Designing an antibody Fv against thioredoxin 2

The starting design is an antibody Fv, a VH domain paired with a VL domain, that sits over the active-site region of thioredoxin 2 from Nostoc sp.

Target sequence: MSKGVITITDAEFESEVLKAEQPVLVYFWASWCGPCQLMSPLINLAANTYSDRLKVVKLEIDPNPTTVKKYKVEGVPALRLVKGEQILDSTEGVISKDKLLSFLDTHLNNN

Starting design: VH: QVQLVQSGAEVKKPGASVKVSCKASGYTFIQYSIHWVRQAPGQGLEWMGYIKPEDGKTNYHQNFKDRVTMTRDTSISTAYMELSRLRSDDTAVYYCARAFEFRGQHSPFDPWGQGTTVTVSS VL: DIVMSQSPSSLSASVGDRVTITCKSSQSLYDEKNKFSTLAWYQQKPGKSPKLLIYWTIFRASGVPDRFSGSGSGTDFTLTISSLQPEDFATYYCQQGNRVTTFGQGTKLEIK

Modelled complex:
């Protein structure tokens, strides 16, 4: 079953991200972030496309300073692909659909 | 609902000071900057400066730097703008507005307070 | 300060008209990380505070009708109202939000 994009806060970060068995795509966004409107549909697409290999969460930066500081998020939209405590890859700024899929395929396509 | 509610209209004589308050609600006050913008009758918008409520750091436009003081009280989610040595050309509506500050960017302004009319006349 | 120049200063138009207002900045407003310029548009009716219409050049604020659109890049920006309504007669301001915020001088849109 596709899990979709899970909305989390600082309080849920350990359980939903650090303790997850799959890699987790963490999407950082803000309500004042116009470009984030372009990313949200792509994040939903990623959650569906990689549903068996990837957990996808989103976190609004304004009420969640702890996670923002931990991952040194300095602009939105931002992505962090993580497994446990390890950051596998990261982006800042809007990226295209093709770049998002390539970003994920680099880390999720094991033969 | 995110709101900024300002103090009421003021009538002042030249040479006096005015202190306008801006009470925020519906969001985490320390995470956004508060900007002050004034508008003289029939004129455009004039940016005066901002305060960061988290640490109280301010940035004043050069035109107001020697007469304006911006402060805040985080315990009541309220920002203040005080303008001293008032002149008749300080007659204006004074607005506060919320903006996100990140890497020096302060846009967009949303919401704005309802405005406070300050009239300076002898 | 980054100078924001609006054109025209005033404009008379009829209900149903397509209206275009321009704004030029003296320096580029382009944000390399987000690939958009940090330019906003506000509407102000007499006796009211400004209301956000457009931010980051093209994004409409919540509740803003889709007849309002923004475009532009770098230094040249446009606000378009595709079919003017009676409630759209107001003054419009562009704004850049870098450290020292500046507004355009305003464009007053009046009924013909």
């Amino acid at each position: 079953m596709s899990k979709g994009v899970i909305t989390i806060t600082d309080a849920e970060f350990e359980s939903e991200v650090l303790k997850a068995e799959q890699p987790v795509l963490v999407y950082f966004w803000a309500s004042w972030c116009g470009p984030c409107q372009l990313m949200s549909p792509l994040i939903n697409l990623a959650a569906n496309t990689y549903s068996d290999r990837l957990k996808v969460v989103k976190l609004e930066i304004d009420p969640n300073p702890t996670t923002v500081k931990k991952y040194k998020v300095e602009g939105v939209p931002a992505l962090r692909l993580v497994k446990g405590e390890q950051i596998l890859d990261s982006t800042e700024g809007v990226i295209s659909k093709d770049k998002l899929l390539s970003f994920l395929d680099t880390h999720l396509n094991n033969n | 609902q995110v709101q900024l509610v300002q103090s009421g209209a003021e009538v002042k004589k030249p040479g006096a000071s005015v202190k306008v308050s801006c009470k925020a609600s519906g969001y985490t006050f320390i995470q956004y900057s508060i900007h002050w913008v004034r508008q003289a009758p029939g004129q455009g918008l004039e940016w005066m400066g901002y305060i960061k409520p988290e640490d109280g750091k301010t940035n004043y436009h050069q035109n107001f730097k020697d007469r304006v003081t911006m402060t805040r009280d985080t315990s009541i989610s309220t920002a203040y703008m005080e303008l001293s040595r008032l002149r008749s050309d300080d007659t204006a509506v004074y607005y506060c507005a919320r903006a996100f500050e990140f890497r020096g960017q302060h846009s967009p302004f949303d919401p704005w307070g309802q405005g406070t009319t300050v009239t300076v006349s002898s | 300060d980054i100078v924001m120049s609006q054109s025209p200063s005033s404009l008379s138009a009829s209900v149903g008209d397509r209206v275009t207002i321009t704004c030029k900045s003296s320096q580029s407003l382009y944000d390399e990380k987000n690939k958009f310029s940090t330019l906003a548009w506000y509407q102000q009716k007499p006796g009211k505070s400004p209301k956000l219409l457009i931010y980051w050049t093209i994004f409409r604020a919540s509740g803003v009708p889709d007849r309002f659109s923004g475009s532009g890049s770098g230094t040249d920006f446009t606000l378009t109202i595709s079919s003017l309504q009676p409630e759209d007669f107001a003054t419009y301001y562009c704004q850049q939000g870098n450290r020292v915020t500046t507004f355009g001088q305003g464009t007053k849109l009046e009924i013909k």

Numbering is sequential along each chain, and binder residues are marked VH or VL. All structures and outcomes here are computed predictions, not measurements.

In CDR-H1, VH Q31 and Y32 hydrogen-bond to target D62. In CDR-H3, VH F100 rests against target W32 and D62, VH F102 covers target E74 and G75, and VH R103 forms salt bridges with target E74 and E92. In CDR-L1, VL K33 pairs with target E92, while VL N34 touches target P35 and bonds to the V76 backbone. VL F36, Y55, W56 and F59 form an aromatic patch over the target stretch from W32 to L38.

Each variant is made from the incumbent, the best design so far, and compared with it.

1. Problem: What do VH F100Y, VL K33R and VL N34Q do together? Solution: The predicted effect is neutral, so the starting design stays. VL R33 trades the salt bridge to target E92 for hydrogen bonds with the E74 and V94 backbones. VH Y100 keeps target W32 but leaves D62, and VL Q34 repeats the asparagine's contacts. Gains and losses may cancel.

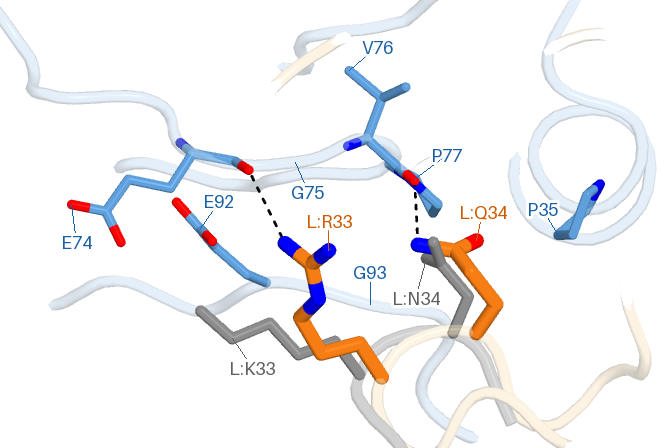
VL N34Q and K33R near target P35, E74, V76 and E92, with old side chains gray, new ones orange and target residues blue. Dashes in these pictures mark polar contacts in a single prediction; only those that persist from model to model count as bonds in the text.

2. Problem: How do VH Q31T, VH F100Y and VL N34Q fare? Solution: They are expected to hurt and are dropped. The original residues contact target D62, W32, P35 and V76, but the variant cannot be placed reliably, so contacts cannot identify the cause.

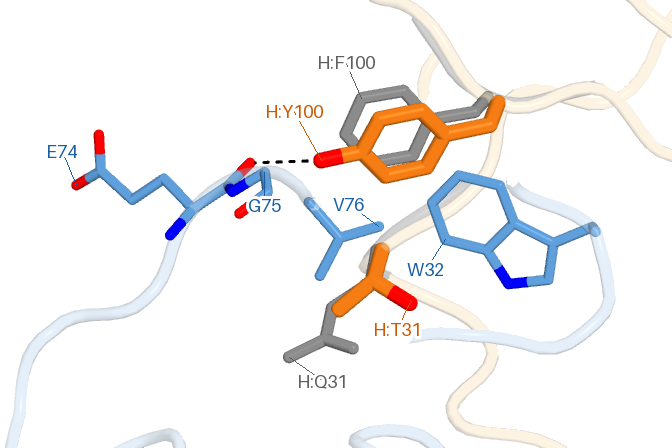
VH F100Y and Q31T with target W32, E74, G75 and V76, the old binder overlaid on the new pose.

3. Problem: What follows from VH R103S, VL N34Q and VL R99K? Solution: Little change is predicted, and the incumbent stands. VH S103 gives up the arginine's salt bridges but lies against target E74 and bonds to its backbone, which may compensate. VL Q34 keeps the bond to target V76 while leaving P35. VL position 99 has no lasting target contact either way.

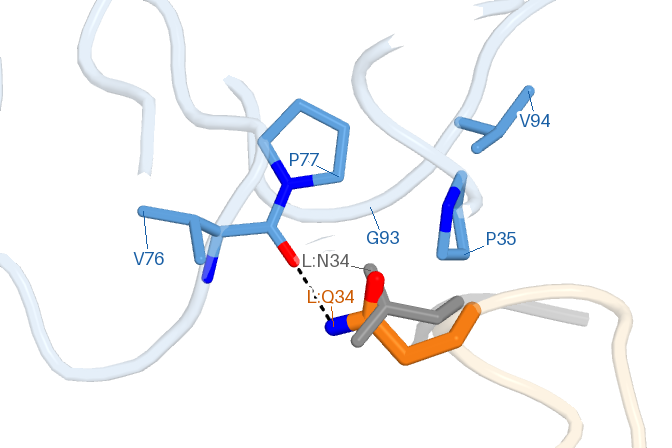
VL N34Q beside target P35, V76 and V94.

4. Problem: What if VH F102P and R103F are combined with VL K33R? Solution: The predicted effect is negative, and the variant is discarded. No dependable pose emerges. Proline restricts the loop and phenylalanine cannot form salt bridges with target E74 or E92, but neither can be singled out as the cause.

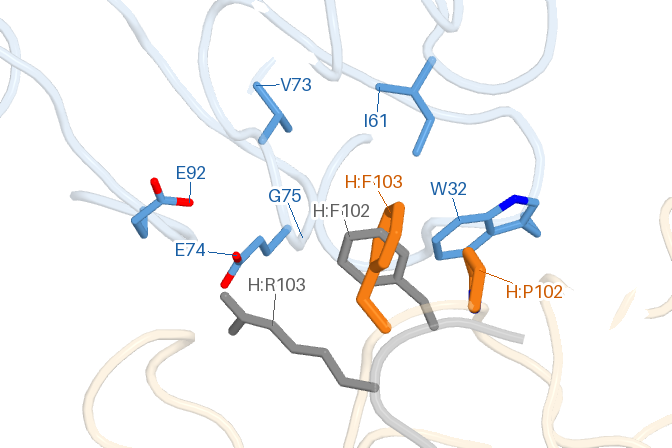
VH R103F and F102P near target W32, E74, G75 and E92.

5. Problem: What does VL N34Y do alone? Solution: It is expected neither to help nor to hurt, and is not kept. The ring spreads across target P35, V76, P77 and G93, while the hydrogen bond to the V76 backbone disappears. Broader packing plausibly offsets that loss.

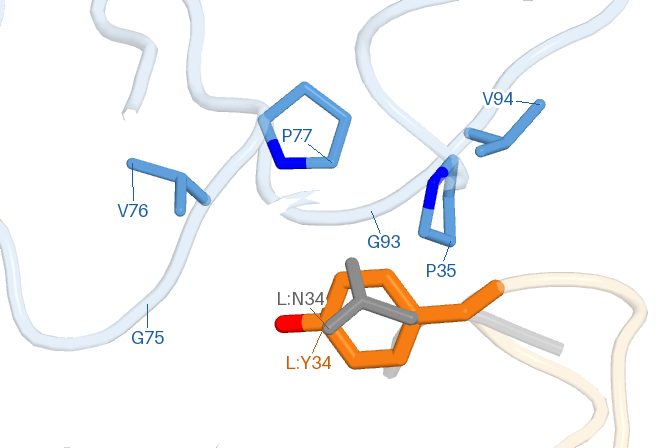
VL N34Y among target P35, V76, P77 and G93.

6. Problem: How do VH Q31T, VL K33R and VL N34Q compare? Solution: Predicted stability is about the same, leaving the incumbent in place. The shorter VH T31 only grazes target D62, and VL R33 makes no salt bridge with target E92. VL Q34 preserves the old contacts, while VH Q105 newly meets target G75 and the V76 backbone, perhaps balancing the losses.

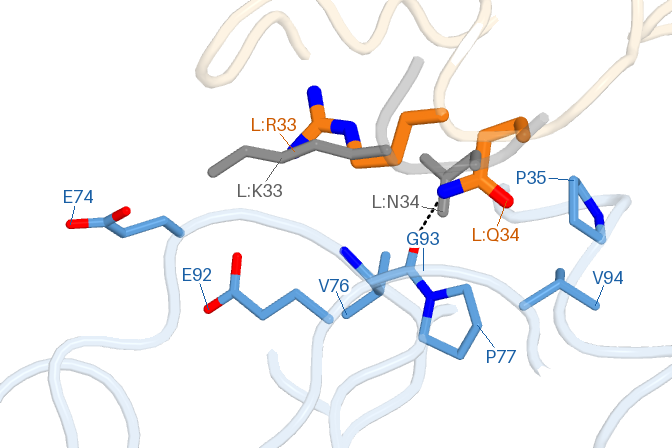
VL N34Q and K33R near target P35, V76, E92 and V94.

7. Problem: What comes of VH F100Y, VH F102L and VL K33R? Solution: The set is predicted to stabilize the complex and becomes the incumbent. VH Y100 lies against target W32 and I61, and VH L102 covers target E74 and G75 as phenylalanine did. VL R33 retains the salt bridge to target E92, packs against it, and adds bonds to the E74 and V94 backbones. Arginine's broad charged tip suits such an oxygen-rich site, though the credit belongs to the set.

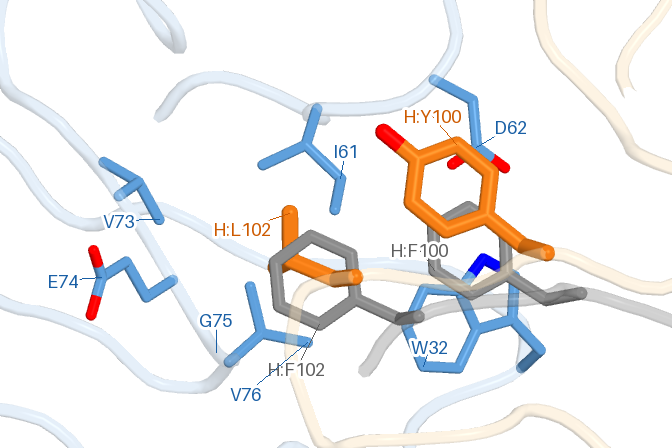
VH F102L and F100Y near target W32, I61, E74 and G75.

8. Problem: What is the effect of VH Q105R? Solution: The predicted effect is negligible, so glutamine stays. In the incumbent it rests on target G75 and bonds to the V76 backbone, whereas arginine finds no steady partner. VH R103 gains a salt bridge to target E92 and a bond to the E74 backbone, possibly making up the difference.

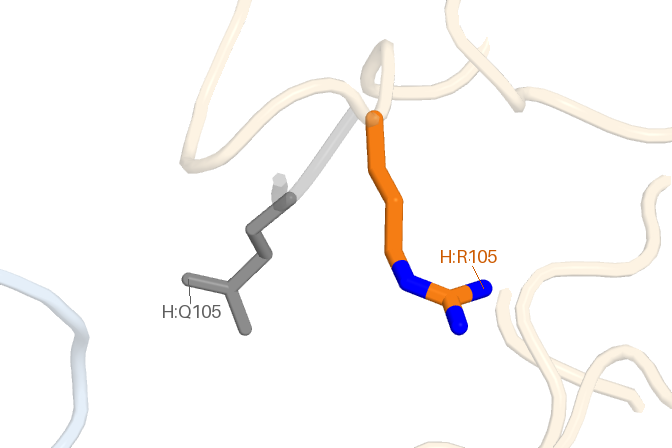
VH Q105R, with the old binder overlaid on the new pose and no target residue near enough to draw.

9. Problem: What happens with VH Y100V and Q105N? Solution: The pair is predicted to destabilize the complex and is set aside. VH V100 holds target W32 but loses I61, and VH N105 loses target G75 and V76. VH L102 also leaves target E74 and G75. The smaller side chains may lack reach, but their effects are not separated.

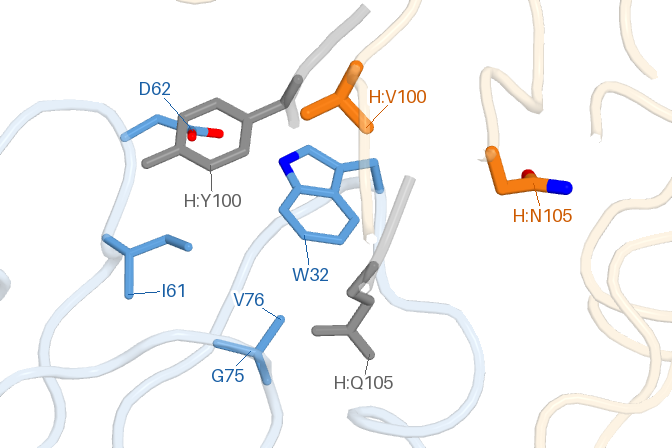
VH Y100V and Q105N near target W32, I61, G75 and V76.

10. Problem: How does the design respond to VL R33K and N34L? Solution: The predicted effect is strongly negative, and neither is kept. The pose is too uncertain to read. Leucine lacks the amide with which VL N34 now bonds to the target V76 and V94 backbones, and lysine offers less hydrogen bonding than arginine. Either could matter.

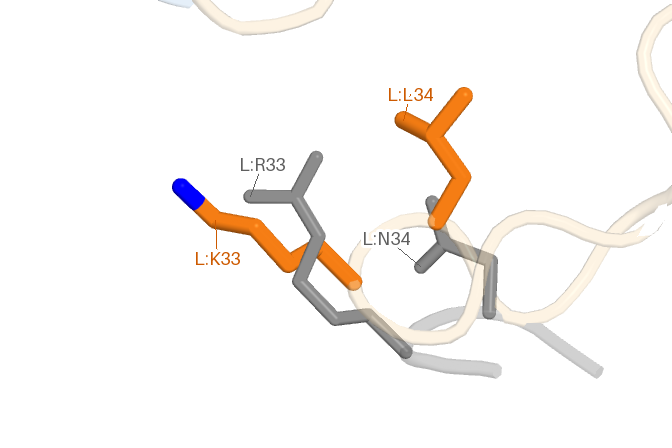
VL R33K and N34L, with the old binder overlaid on the new pose and no target residue within drawing range.

11. Problem: What does VH Q31S change? Solution: It is expected to help, and the variant becomes the incumbent. Glutamine by now only brushes target D62 and P65, whereas serine hydrogen-bonds to the D62 backbone. A compact hydroxyl side chain seems to fit this edge better than a long, flexible amide.

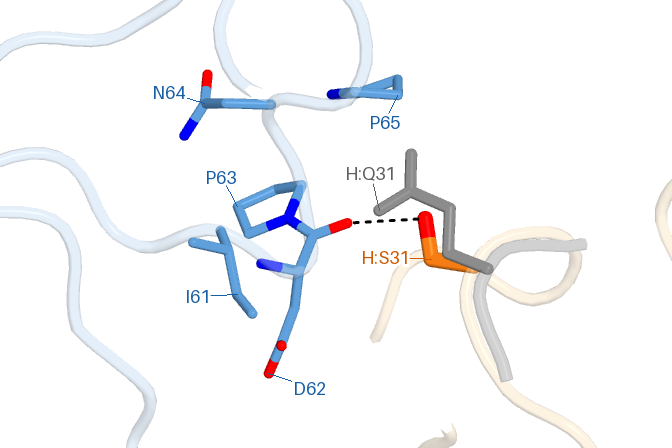
VH Q31S beside target I61, D62, P63 and P65.

12. Problem: What results from VH Y32K, Q105I and S107F? Solution: They are predicted to destabilize the complex greatly and are rejected. In the incumbent, VH Y32 bonds to target D62, VH Q105 bonds to the target V76 backbone, and VH S107 sits against target W32. Lost hydrogen bonds or crowding by the new ring are possible causes, but there is no trustworthy pose to check.

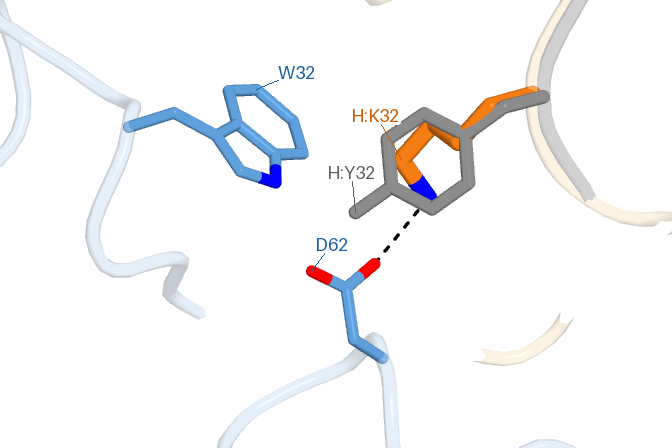
VH Y32K with target W32 and D62, the old binder overlaid on the new pose.

13. Problem: What does VL N34Q do by itself? Solution: It is expected to hurt, so asparagine stays. The longer amide keeps the bond to the target V76 backbone but loses the V94 bond and the packing against P35. The starting design lacks that bond to target V94, which may explain why some earlier variants tolerate glutamine.

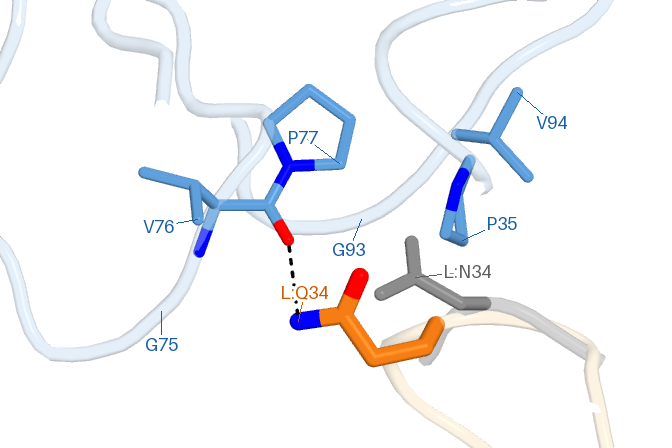
VL N34Q near target P35, V76, G93 and V94.

14. Problem: How does VH R103G fare? Solution: No real change is predicted, and the incumbent remains. Arginine here only leans on target E74, without its original salt bridges, and glycine scarcely reaches that residue. The side chain appears dispensable in this setting.

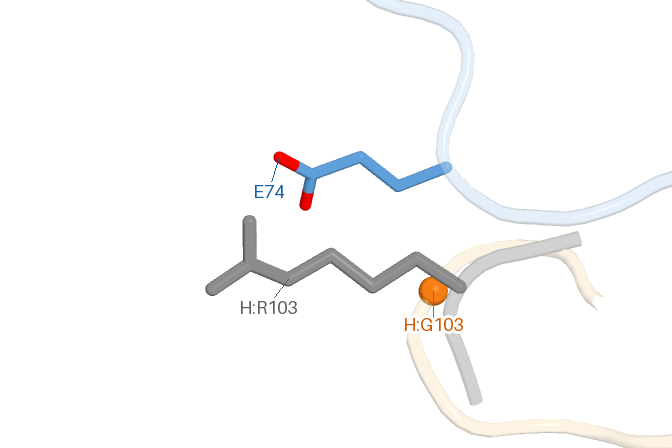
VH R103G beside target E74.

15. Problem: What if VL E32S accompanies VL N34Q? Solution: The pair is expected to hurt badly and is dropped. VL Q34 again loses the bond to target V94. VL position 32 has no steady target contact, but VL K35 now bonds to the target V94 backbone and approaches target K99. Repulsion between these lysines may add to the cost.

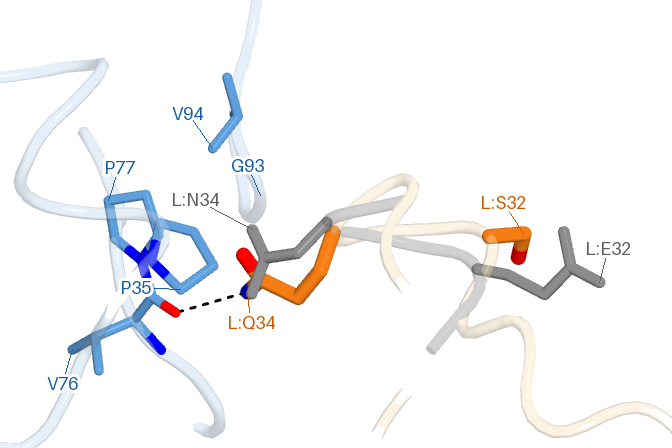
VL N34Q and E32S with target P35, V76 and V94.

16. Problem: What do VH R103G and VL T38R do together? Solution: The predicted effect is positive, and both enter the incumbent. VH G103 hardly meets target E74, and VL position 38 has no lasting target contact before or after. VH L102 gains target W32, while VH Q105 loses its bond to target V76. Since VH R103G alone is neutral, VL T38R seems to matter, alone or with the glycine, but the contacts do not explain how.

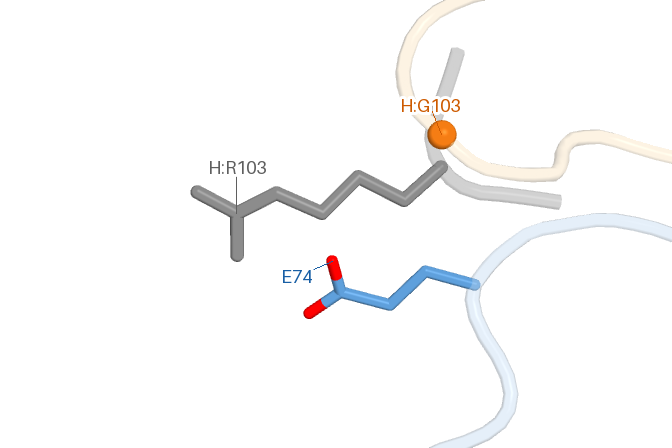
VH R103G next to target E74.

17. Problem: What is the outcome of VH L102H? Solution: It is predicted to destabilize the complex severely, so leucine stays. Histidine bonds to the target V73, E74 and G75 backbones but gives up packing against W32 and G75. VL N34 also loses its bond to target V76. Nonpolar packing seems worth more here than added polar contacts, which must compete with water.

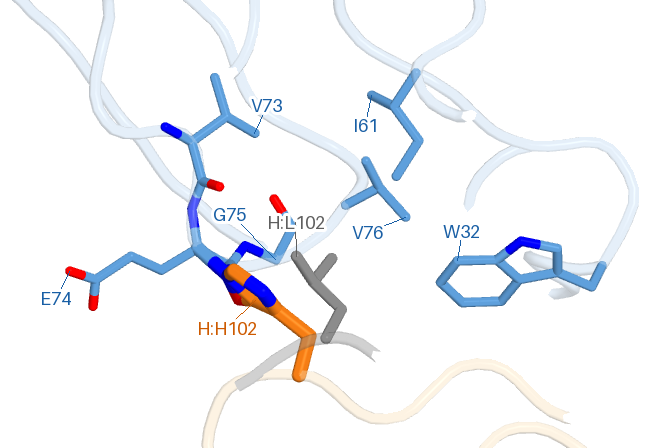
VH L102H among target W32, V73, E74 and G75.

18. Problem: What follows from VH P53A, VL N34Q and VL R99G? Solution: Their predicted effect is negative, and none is adopted. VL Q34 loses target P35 and V94, as it does alone in variant 13. The other mutated positions make no steady target contact, though they could alter loop flexibility.

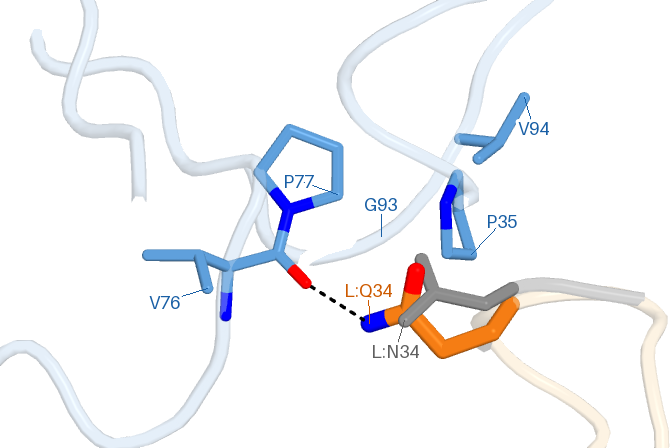
VL N34Q alongside target P35, V76, P77 and V94.

19. Problem: How do VL Y55H and F59H fare? Solution: They are expected to hurt greatly, and the incumbent holds. VL H55, in the framework, stays on target W32 and bonds to its backbone but loses G34 and Q37. VL H59 bonds to target Q37 but leaves P35. Smaller, more polar rings probably cover this surface less well, although neither mutation is tested alone.

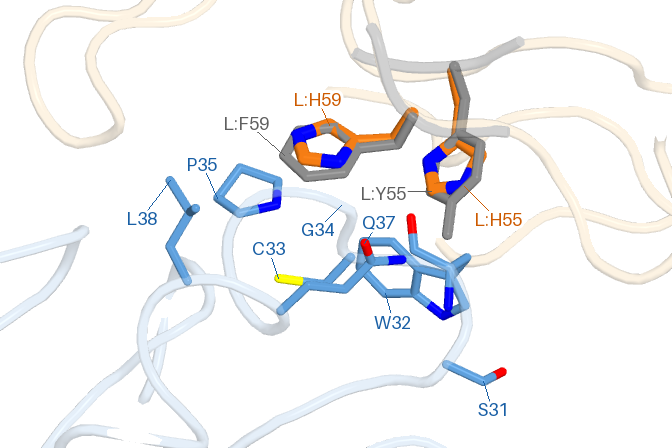
VL Y55H and F59H near target W32, G34, P35 and Q37.

The best design overall is variant 16, carrying VH Q31S, F100Y, F102L and R103G with VL K33R and T38R. It is predicted to form a far more stable complex than the starting design, with moderate confidence in the modelled interface.

Final design: VH: QVQLVQSGAEVKKPGASVKVSCKASGYTFISYSIHWVRQAPGQGLEWMGYIKPEDGKTNYHQNFKDRVTMTRDTSISTAYMELSRLRSDDTAVYYCARAYELGGQHSPFDPWGQGTTVTVSS VL: DIVMSQSPSSLSASVGDRVTITCKSSQSLYDERNKFSRLAWYQQKPGKSPKLLIYWTIFRASGVPDRFSGSGSGTDFTLTISSLQPEDFATYYCQQGNRVTTFGQGTKLEIK

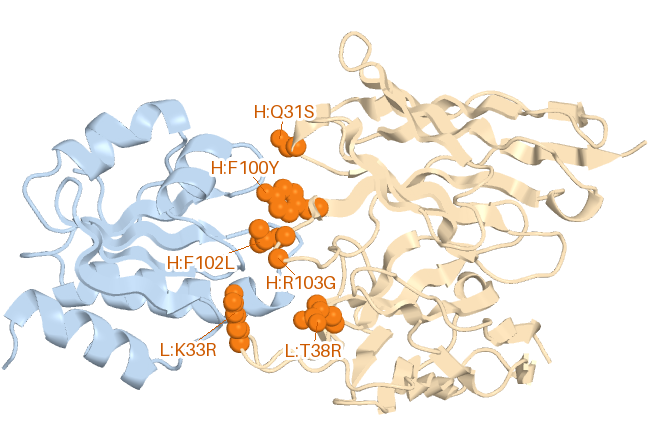
The whole final complex, with the target pale blue, the binder pale orange and side chains that differ from the start as orange spheres.

The predictions favor a binder that surrounds target W32, G34 and P35 with aromatic and nonpolar side chains. VL F36, Y55, W56 and F59 supply much of this cover, joined by VH Y100 on target W32, I61 and D62, VH L102 on target W32, E74 and G75, and the small VH S107. Around that core, they favor polar groups of suitable length: serine at VH 31 and tyrosine at VH 32 for target D62, arginine at VL 33 for target E92, and asparagine at VL 34 for the target V76 and V94 backbones. VH E54 adds a salt bridge to target K69 that no mutation tests. VH 103 can do without its charge, and glycine there is favored together with arginine at VL 38.

The predictions argue against histidine at VH 102 or at VL 55 and 59 together, against shrinking VH 100 and 105 together, and against combining VH Y32K, Q105I and S107F. They also disfavor lengthening VL N34 to glutamine once it links target V76 and V94. On this target, they favor adding hydrogen bonds where the nonpolar packing stays intact.